Client: What does the starting design look like, and how does it sit on 2-amino-4-hydroxy-6-hydroxymethyldihydropteridine pyrophosphokinase from Bacteroidales?

Target: MYVYFSLGTNLGDKEHNLRLAVRKIEERVGKVISLSAFYTTAPWGFSSEHTFLNAAACVETLLPPLSVLHFTQEIEREMGRTHKSVGRVYSDRVIDIDLLLYGDQVLDTPELKLPHPLMHERRFVLEPLVEIAPDLVHPVLKKKMLELL

Starting 94-residue minibinder: ESEEELFRRIWRRYRNSDNPDERRILQALRQLQRRLQEGRFSEREADRLIRQARRALRVYEEIFRNSDNPDYQEFLRLLRRMIRRLEREREELQ

Consultant: Every structure and effect here is a computed prediction, not a measurement. The binder's Ala28, Gln31 and Leu32 on helix 2 and Ala56 on helix 3 surround target Leu62. Its Arg24, Val59 and Tyr60 meet target Pro64, while Arg48, Gln52 and Arg55 reach the target helix around Glu26 and Arg28.

Client: With that as the incumbent, is the p.Arg24Lys mutant a better binder?

Consultant: No, it is predicted to be far poorer. Arg24 lies against target Pro64, Pro65 and Tyr102 and hydrogen-bonds to Gln105. Lysine keeps the charge but yields no reliable pose, suggesting that arginine's flat end matters.

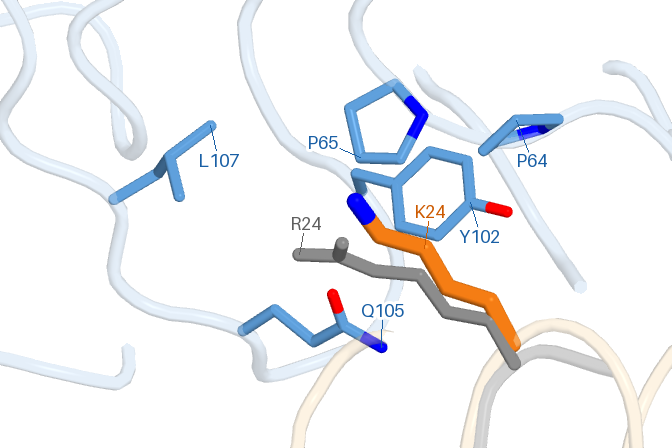
p.Arg24Lys overlaid on the earlier pose near target Pro64, Pro65 and Gln105, with the old side chain gray, the new orange and target residues blue. Here and below, any dashes link polar atoms that lie close in one sampled model; the discussion ignores those that don't recur across predictions.

Client: Does p.Val59Met leave binding intact?

Consultant: No, predicted binding is badly impaired. Val59 rests on target Pro64, and the mutant has no dependable placement. Methionine may fit that spot poorly.

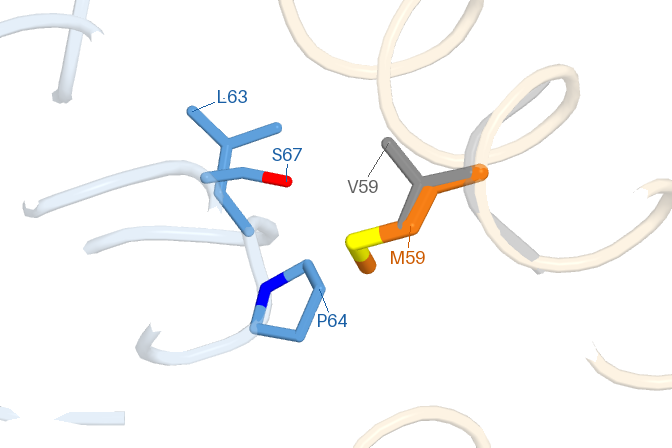
p.Val59Met overlaid on the earlier pose near target Pro64 and Ser67.

Client: Is p.Arg24Asn + p.Leu32Ile + p.Tyr60Gln stronger or weaker than the incumbent?

Consultant: Weaker, as modelled. Three side chains touching target Leu62 or Pro64 change together and the pose becomes uncertain, so none can be singled out.

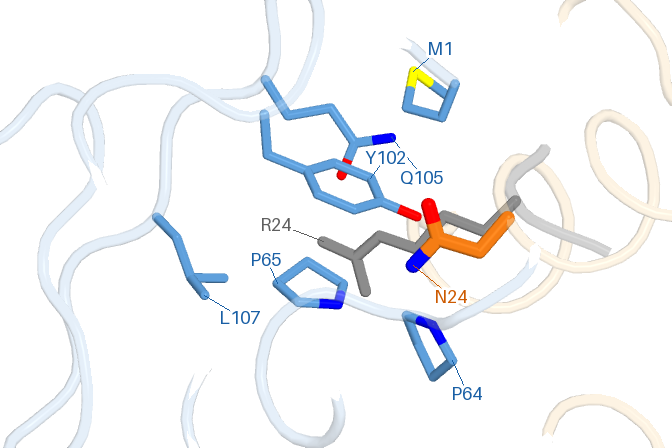
p.Arg24Asn overlaid on the earlier pose near target Pro64, Pro65 and Tyr102.

Client: Does p.Leu32Ile + p.Arg48Val + p.Arg55His make the binder stickier?

Consultant: No, it is predicted to be less sticky. The original residues touch target Leu62, Glu26 and Phe71 respectively, and Arg55 also hydrogen-bonds to the target's Arg28 backbone. Without a trustworthy pose, the cause stays open.

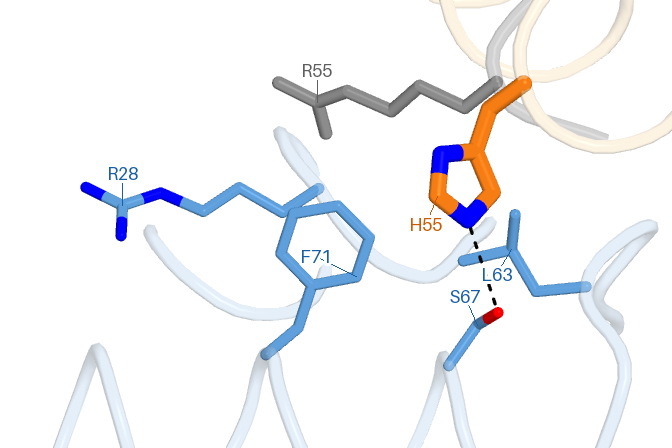
p.Arg55His near target Arg28 and Phe71.

Client: Is p.Arg44Asn a better binder?

Consultant: No, the predictions are on par. Neither side chain at this helix 3 position touches the target consistently.

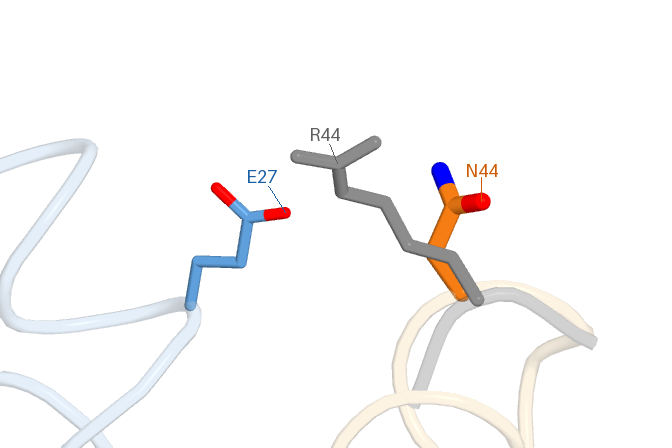
p.Arg44Asn with target Glu27.

Client: Does binding survive p.Leu32Gln?

Consultant: No, predicted binding suffers greatly, and no clear pose emerges. Leu32 sits against target Leu62, a greasy contact that a polar amide probably cannot replace.

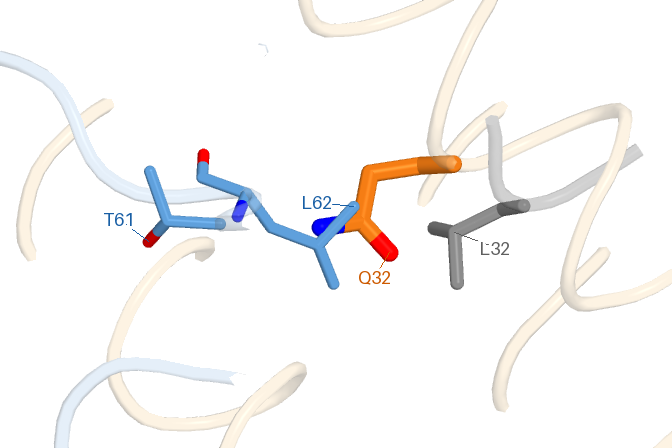
p.Leu32Gln overlaid on the earlier pose near target Thr61 and Leu62.

Client: Which describes p.Leu32Tyr + p.Arg48Lys + p.Gln52Tyr, stronger or weaker?

Consultant: Much weaker in the prediction, with no settled pose. Tyrosines replace both the leucine against target Leu62 and the glutamine that hydrogen-bonds to the target's Glu26 backbone. Crowding is plausible, though the lysine could contribute.

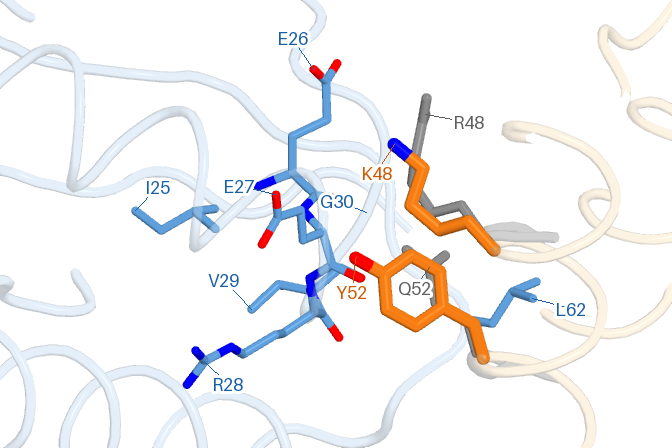
p.Gln52Tyr and p.Arg48Lys overlaid on the earlier pose near target Glu26 and Gly30.

Client: Is p.Gln31Leu + p.Arg51Asp + p.Val59Gln stickier?

Consultant: No, it is predicted to be about equally sticky. Leu31 gives up a hydrogen bond to the target's Met1 backbone but lies along Glu60, Thr61 and Leu62. Gln59 hydrogen-bonds to target Ser67, and Asp51 loses a faint touch on target Glu27. Binder Arg34 and Arg35 gain salt bridges to target Glu60, while links to Glu26 and Arg28 disappear. These changes may cancel, and the incumbent stays.

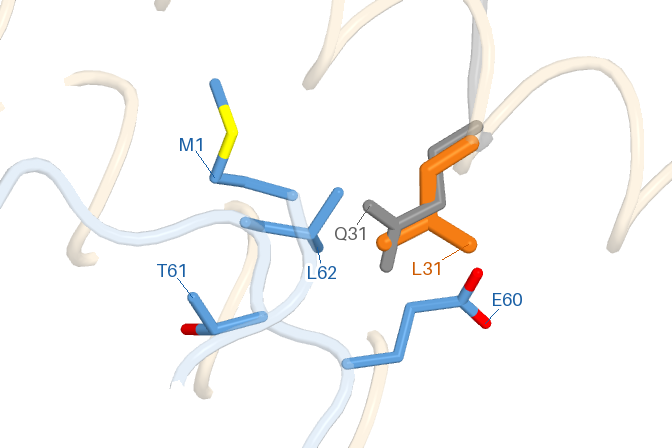
p.Gln31Leu near target Met1, Glu60 and Leu62.

Client: Is p.Ala28Met + p.Leu49Lys + p.Ala53Phe a better binder?

Consultant: No, it is modelled as poorer, with an uncertain placement. Ala28 contacts target Leu62, and the other two positions graze it. Added bulk or charge may disturb that fit.

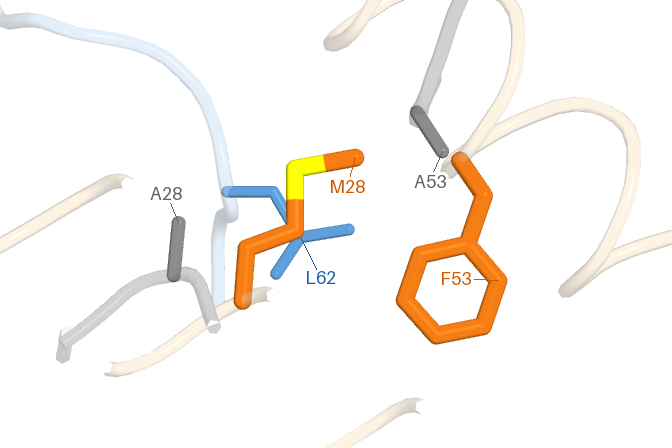
p.Ala28Met and p.Ala53Phe near target Leu62.

Client: Does p.Arg24Trp leave binding intact?

Consultant: Yes, and predicted binding improves greatly, making this the incumbent. Trp24 keeps target Pro64 and Pro65 and trades Tyr102 and Gln105 for Leu107. Aromatic rings stack well on prolines, so a broad, flat face probably matters more here than charge.

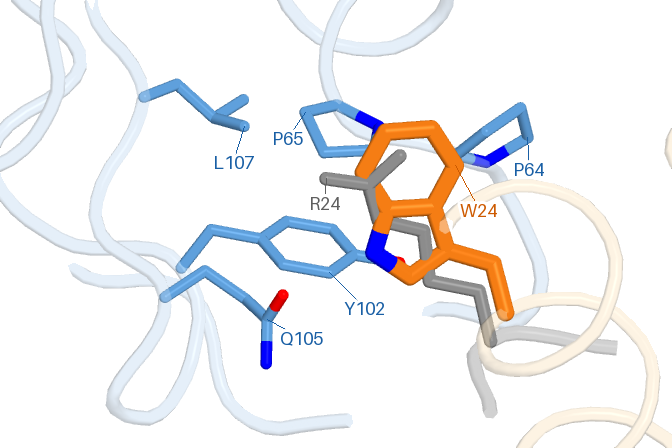
p.Arg24Trp near target Pro64, Pro65 and Leu107.

Client: Is p.Ala28Asp + p.Arg48Glu + p.Tyr60Leu stronger or weaker than that?

Consultant: Far weaker by prediction, with no credible pose. Glu48 could relieve repulsion from target Lys31, but Asp28 puts a charge by target Leu62 and Leu60 removes a ring from target Pro64. Their effects cannot be separated.

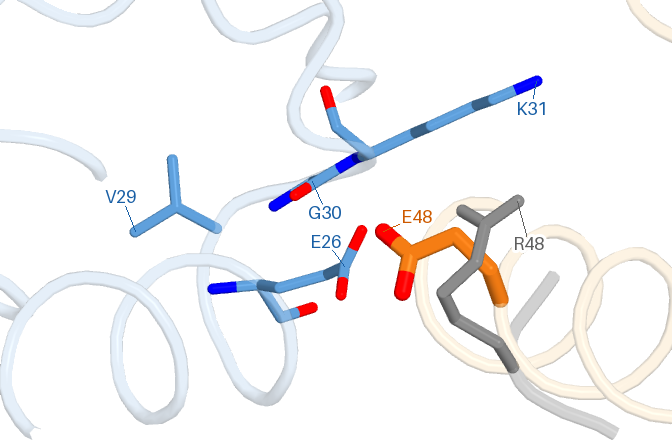
p.Arg48Glu overlaid on the earlier pose near target Glu26 and Lys31.

Client: Does p.Gln27Ala + p.Gln31His + p.Val59Gln make it stickier?

Consultant: No, it is expected to be much less sticky. Ala27 only brushes target Met1. His31 swaps hydrogen bonds to the target's Met1 and Thr61 backbone for one to Glu60, and Gln59 bonds to target Ser67. The looser hold on Met1 may contribute, but the contacts hardly explain so large a drop.

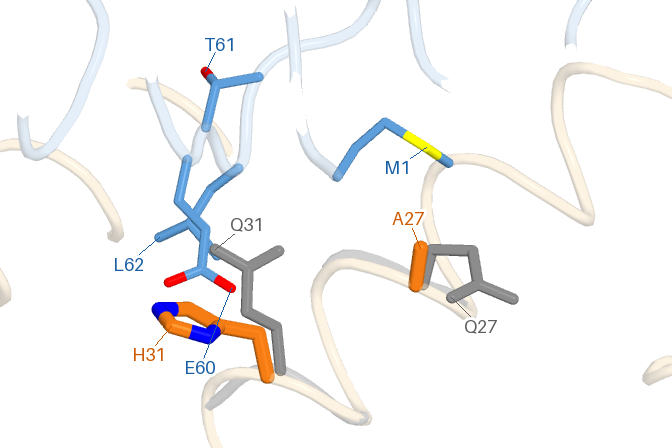
p.Gln31His and p.Gln27Ala near target Met1 and Glu60.

Client: Is p.Gln27Arg + p.Ala28Val + p.Ala53Leu a better binder?

Consultant: No, it is predicted to be far poorer, and its pose is unresolved. Both alanines beside target Leu62 grow again, hinting at limited room, although the arginine by target Met1 may share the blame.

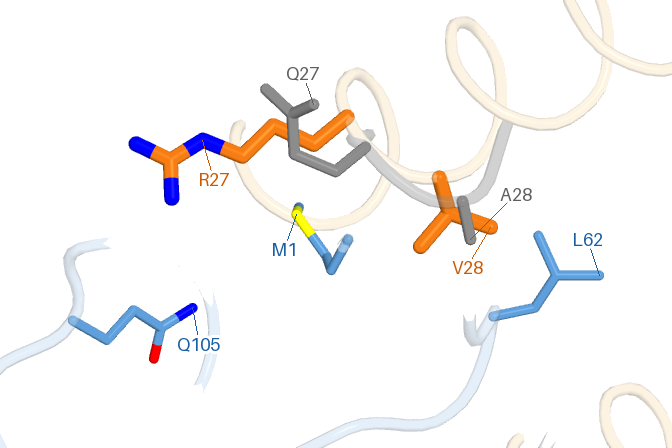
p.Gln27Arg and p.Ala28Val near target Met1 and Leu62.

Client: Does p.Trp24Met preserve binding?

Consultant: No, modelled binding falls sharply. Methionine still touches target Pro64 and Pro65 but loses Leu107. A greasy chain seems insufficient without the broad face.

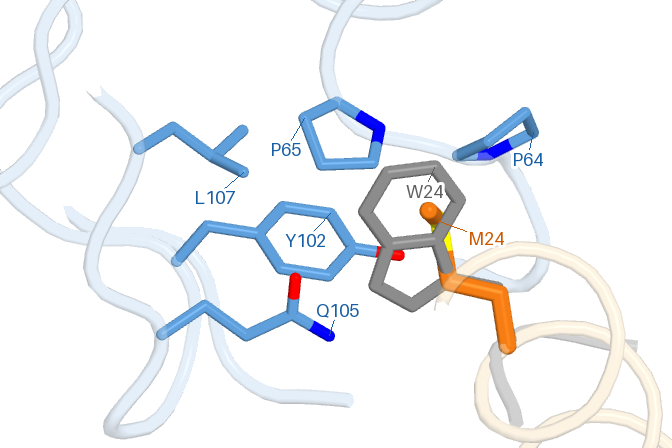
p.Trp24Met near target Pro64, Pro65 and Leu107.

Client: Is p.Gln31Ile + p.Arg40Gly + p.Arg55Ala stronger or weaker?

Consultant: Stronger in the prediction, so it becomes the incumbent. Ile31 sheds glutamine's backbone hydrogen bonds but stays against target Glu60 and Leu62. Ala55 gives up bonds to the target's Glu27 and Arg28 backbone and its contact with Phe71. Loop position 40 has no lasting target contact either way. Binder Arg34 gains a salt bridge to target Glu60, Arg35 reaches target Lys31, and Trp24 meets target Gln105. Greasier packing beside Leu62 may help, but no mutation is isolated.

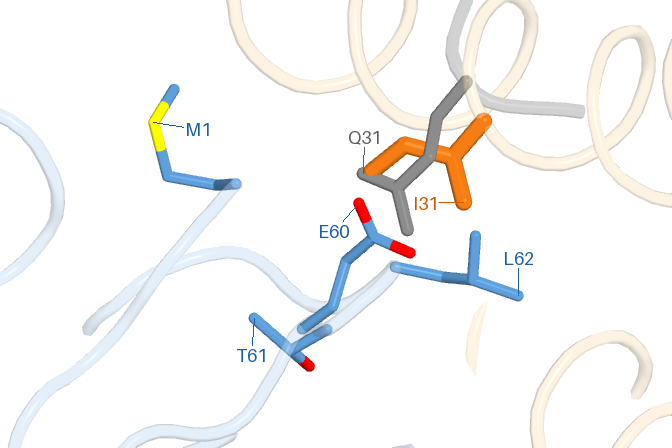
p.Gln31Ile near target Glu60 and Leu62.

Client: Is p.Gln27Ser + p.Ala28Gly + p.Arg44Glu stickier?

Consultant: No, predicted stickiness is about equal, so the incumbent stays. Ser27 hydrogen-bonds to the target's Met1 backbone, Gly28 just skims target Leu62, and position 44 remains uninvolved. Binder Arg23 gains a hydrogen bond to target Gln105, perhaps offsetting the loss of Trp24's contact there and of binder Tyr60's bond to the Leu62 backbone.

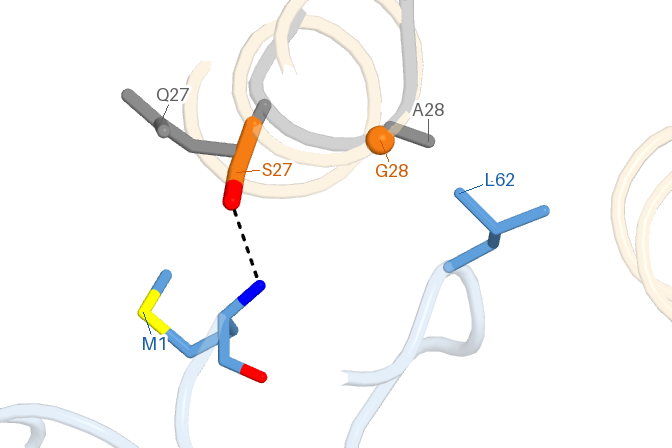
p.Gln27Ser and p.Ala28Gly near target Met1 and Leu62.

Client: Is p.Leu32Glu + p.Arg34Lys + p.Val59Ile a better binder?

Consultant: No, it is computed to be far poorer. The pose shifts: Glu32 leaves target Leu62, Lys34 loses the salt bridge to target Glu60, and Ile59 slips off target Pro64. Binder Arg35 also loses target Lys31. This fits the cost of glutamine at 32, though all three mutations may matter.

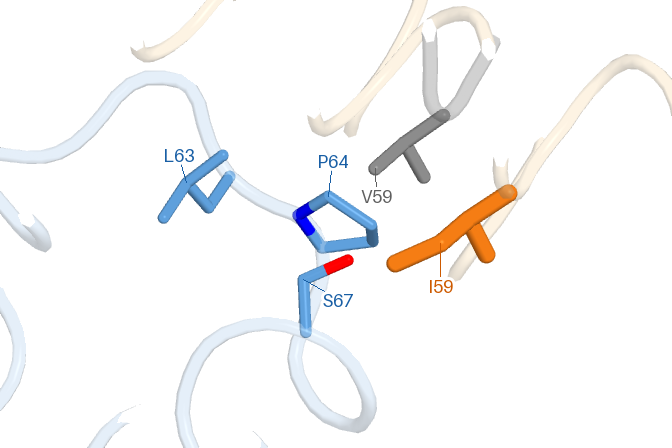
p.Val59Ile near target Pro64 and Ser67.

Client: Which design comes out best?

Consultant: The one carrying p.Arg24Trp + p.Gln31Ile + p.Arg40Gly + p.Arg55Ala, predicted to bind far better than the start. In its confidently modelled interface, Trp24 covers target Pro64, Pro65 and Tyr102 and hydrogen-bonds to Gln105.

Its sequence is: ESEEELFRRIWRRYRNSDNPDERWILQALRILQRRLQEGGFSEREADRLIRQARAALRVYEEIFRNSDNPDYQEFLRLLRRMIRRLEREREELQ

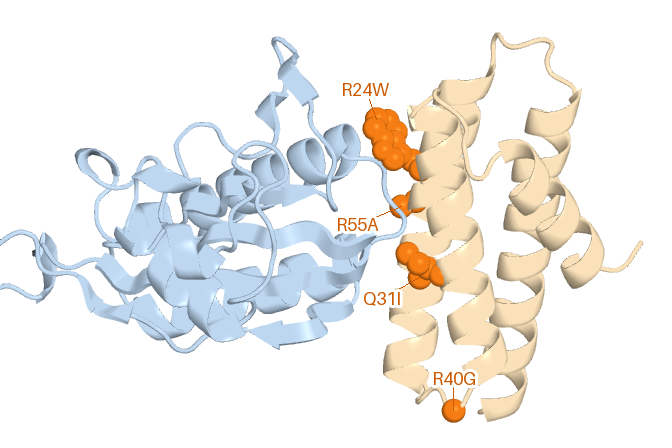
The final complex, with the target pale blue, the binder pale orange and side chains that differ from the start as orange spheres.

Client: So what does this target want from a binder?

Consultant: The predictions favor nonpolar cover for target Leu62, Pro64 and Pro65. Over the prolines, they favor tryptophan at binder position 24, with Val59 and Tyr60 alongside. Around Leu62, they favor leucine at 32 and a small residue at 28, with Ala56 and Ile31 completing the cover, although isoleucine's own contribution is uncertain.

At the rim, the best design pairs its Arg34 and Arg35 with target Glu60 and bonds Gln52 to the target's Glu26 backbone. Binder position 44 looks tolerant, and Arg55 appears dispensable.

The predictions argue against lysine or methionine at 24, methionine at 59 and polar residues at 32. Bulk at 28 or 53 also looks unfavorable, though that evidence comes only from combined mutations.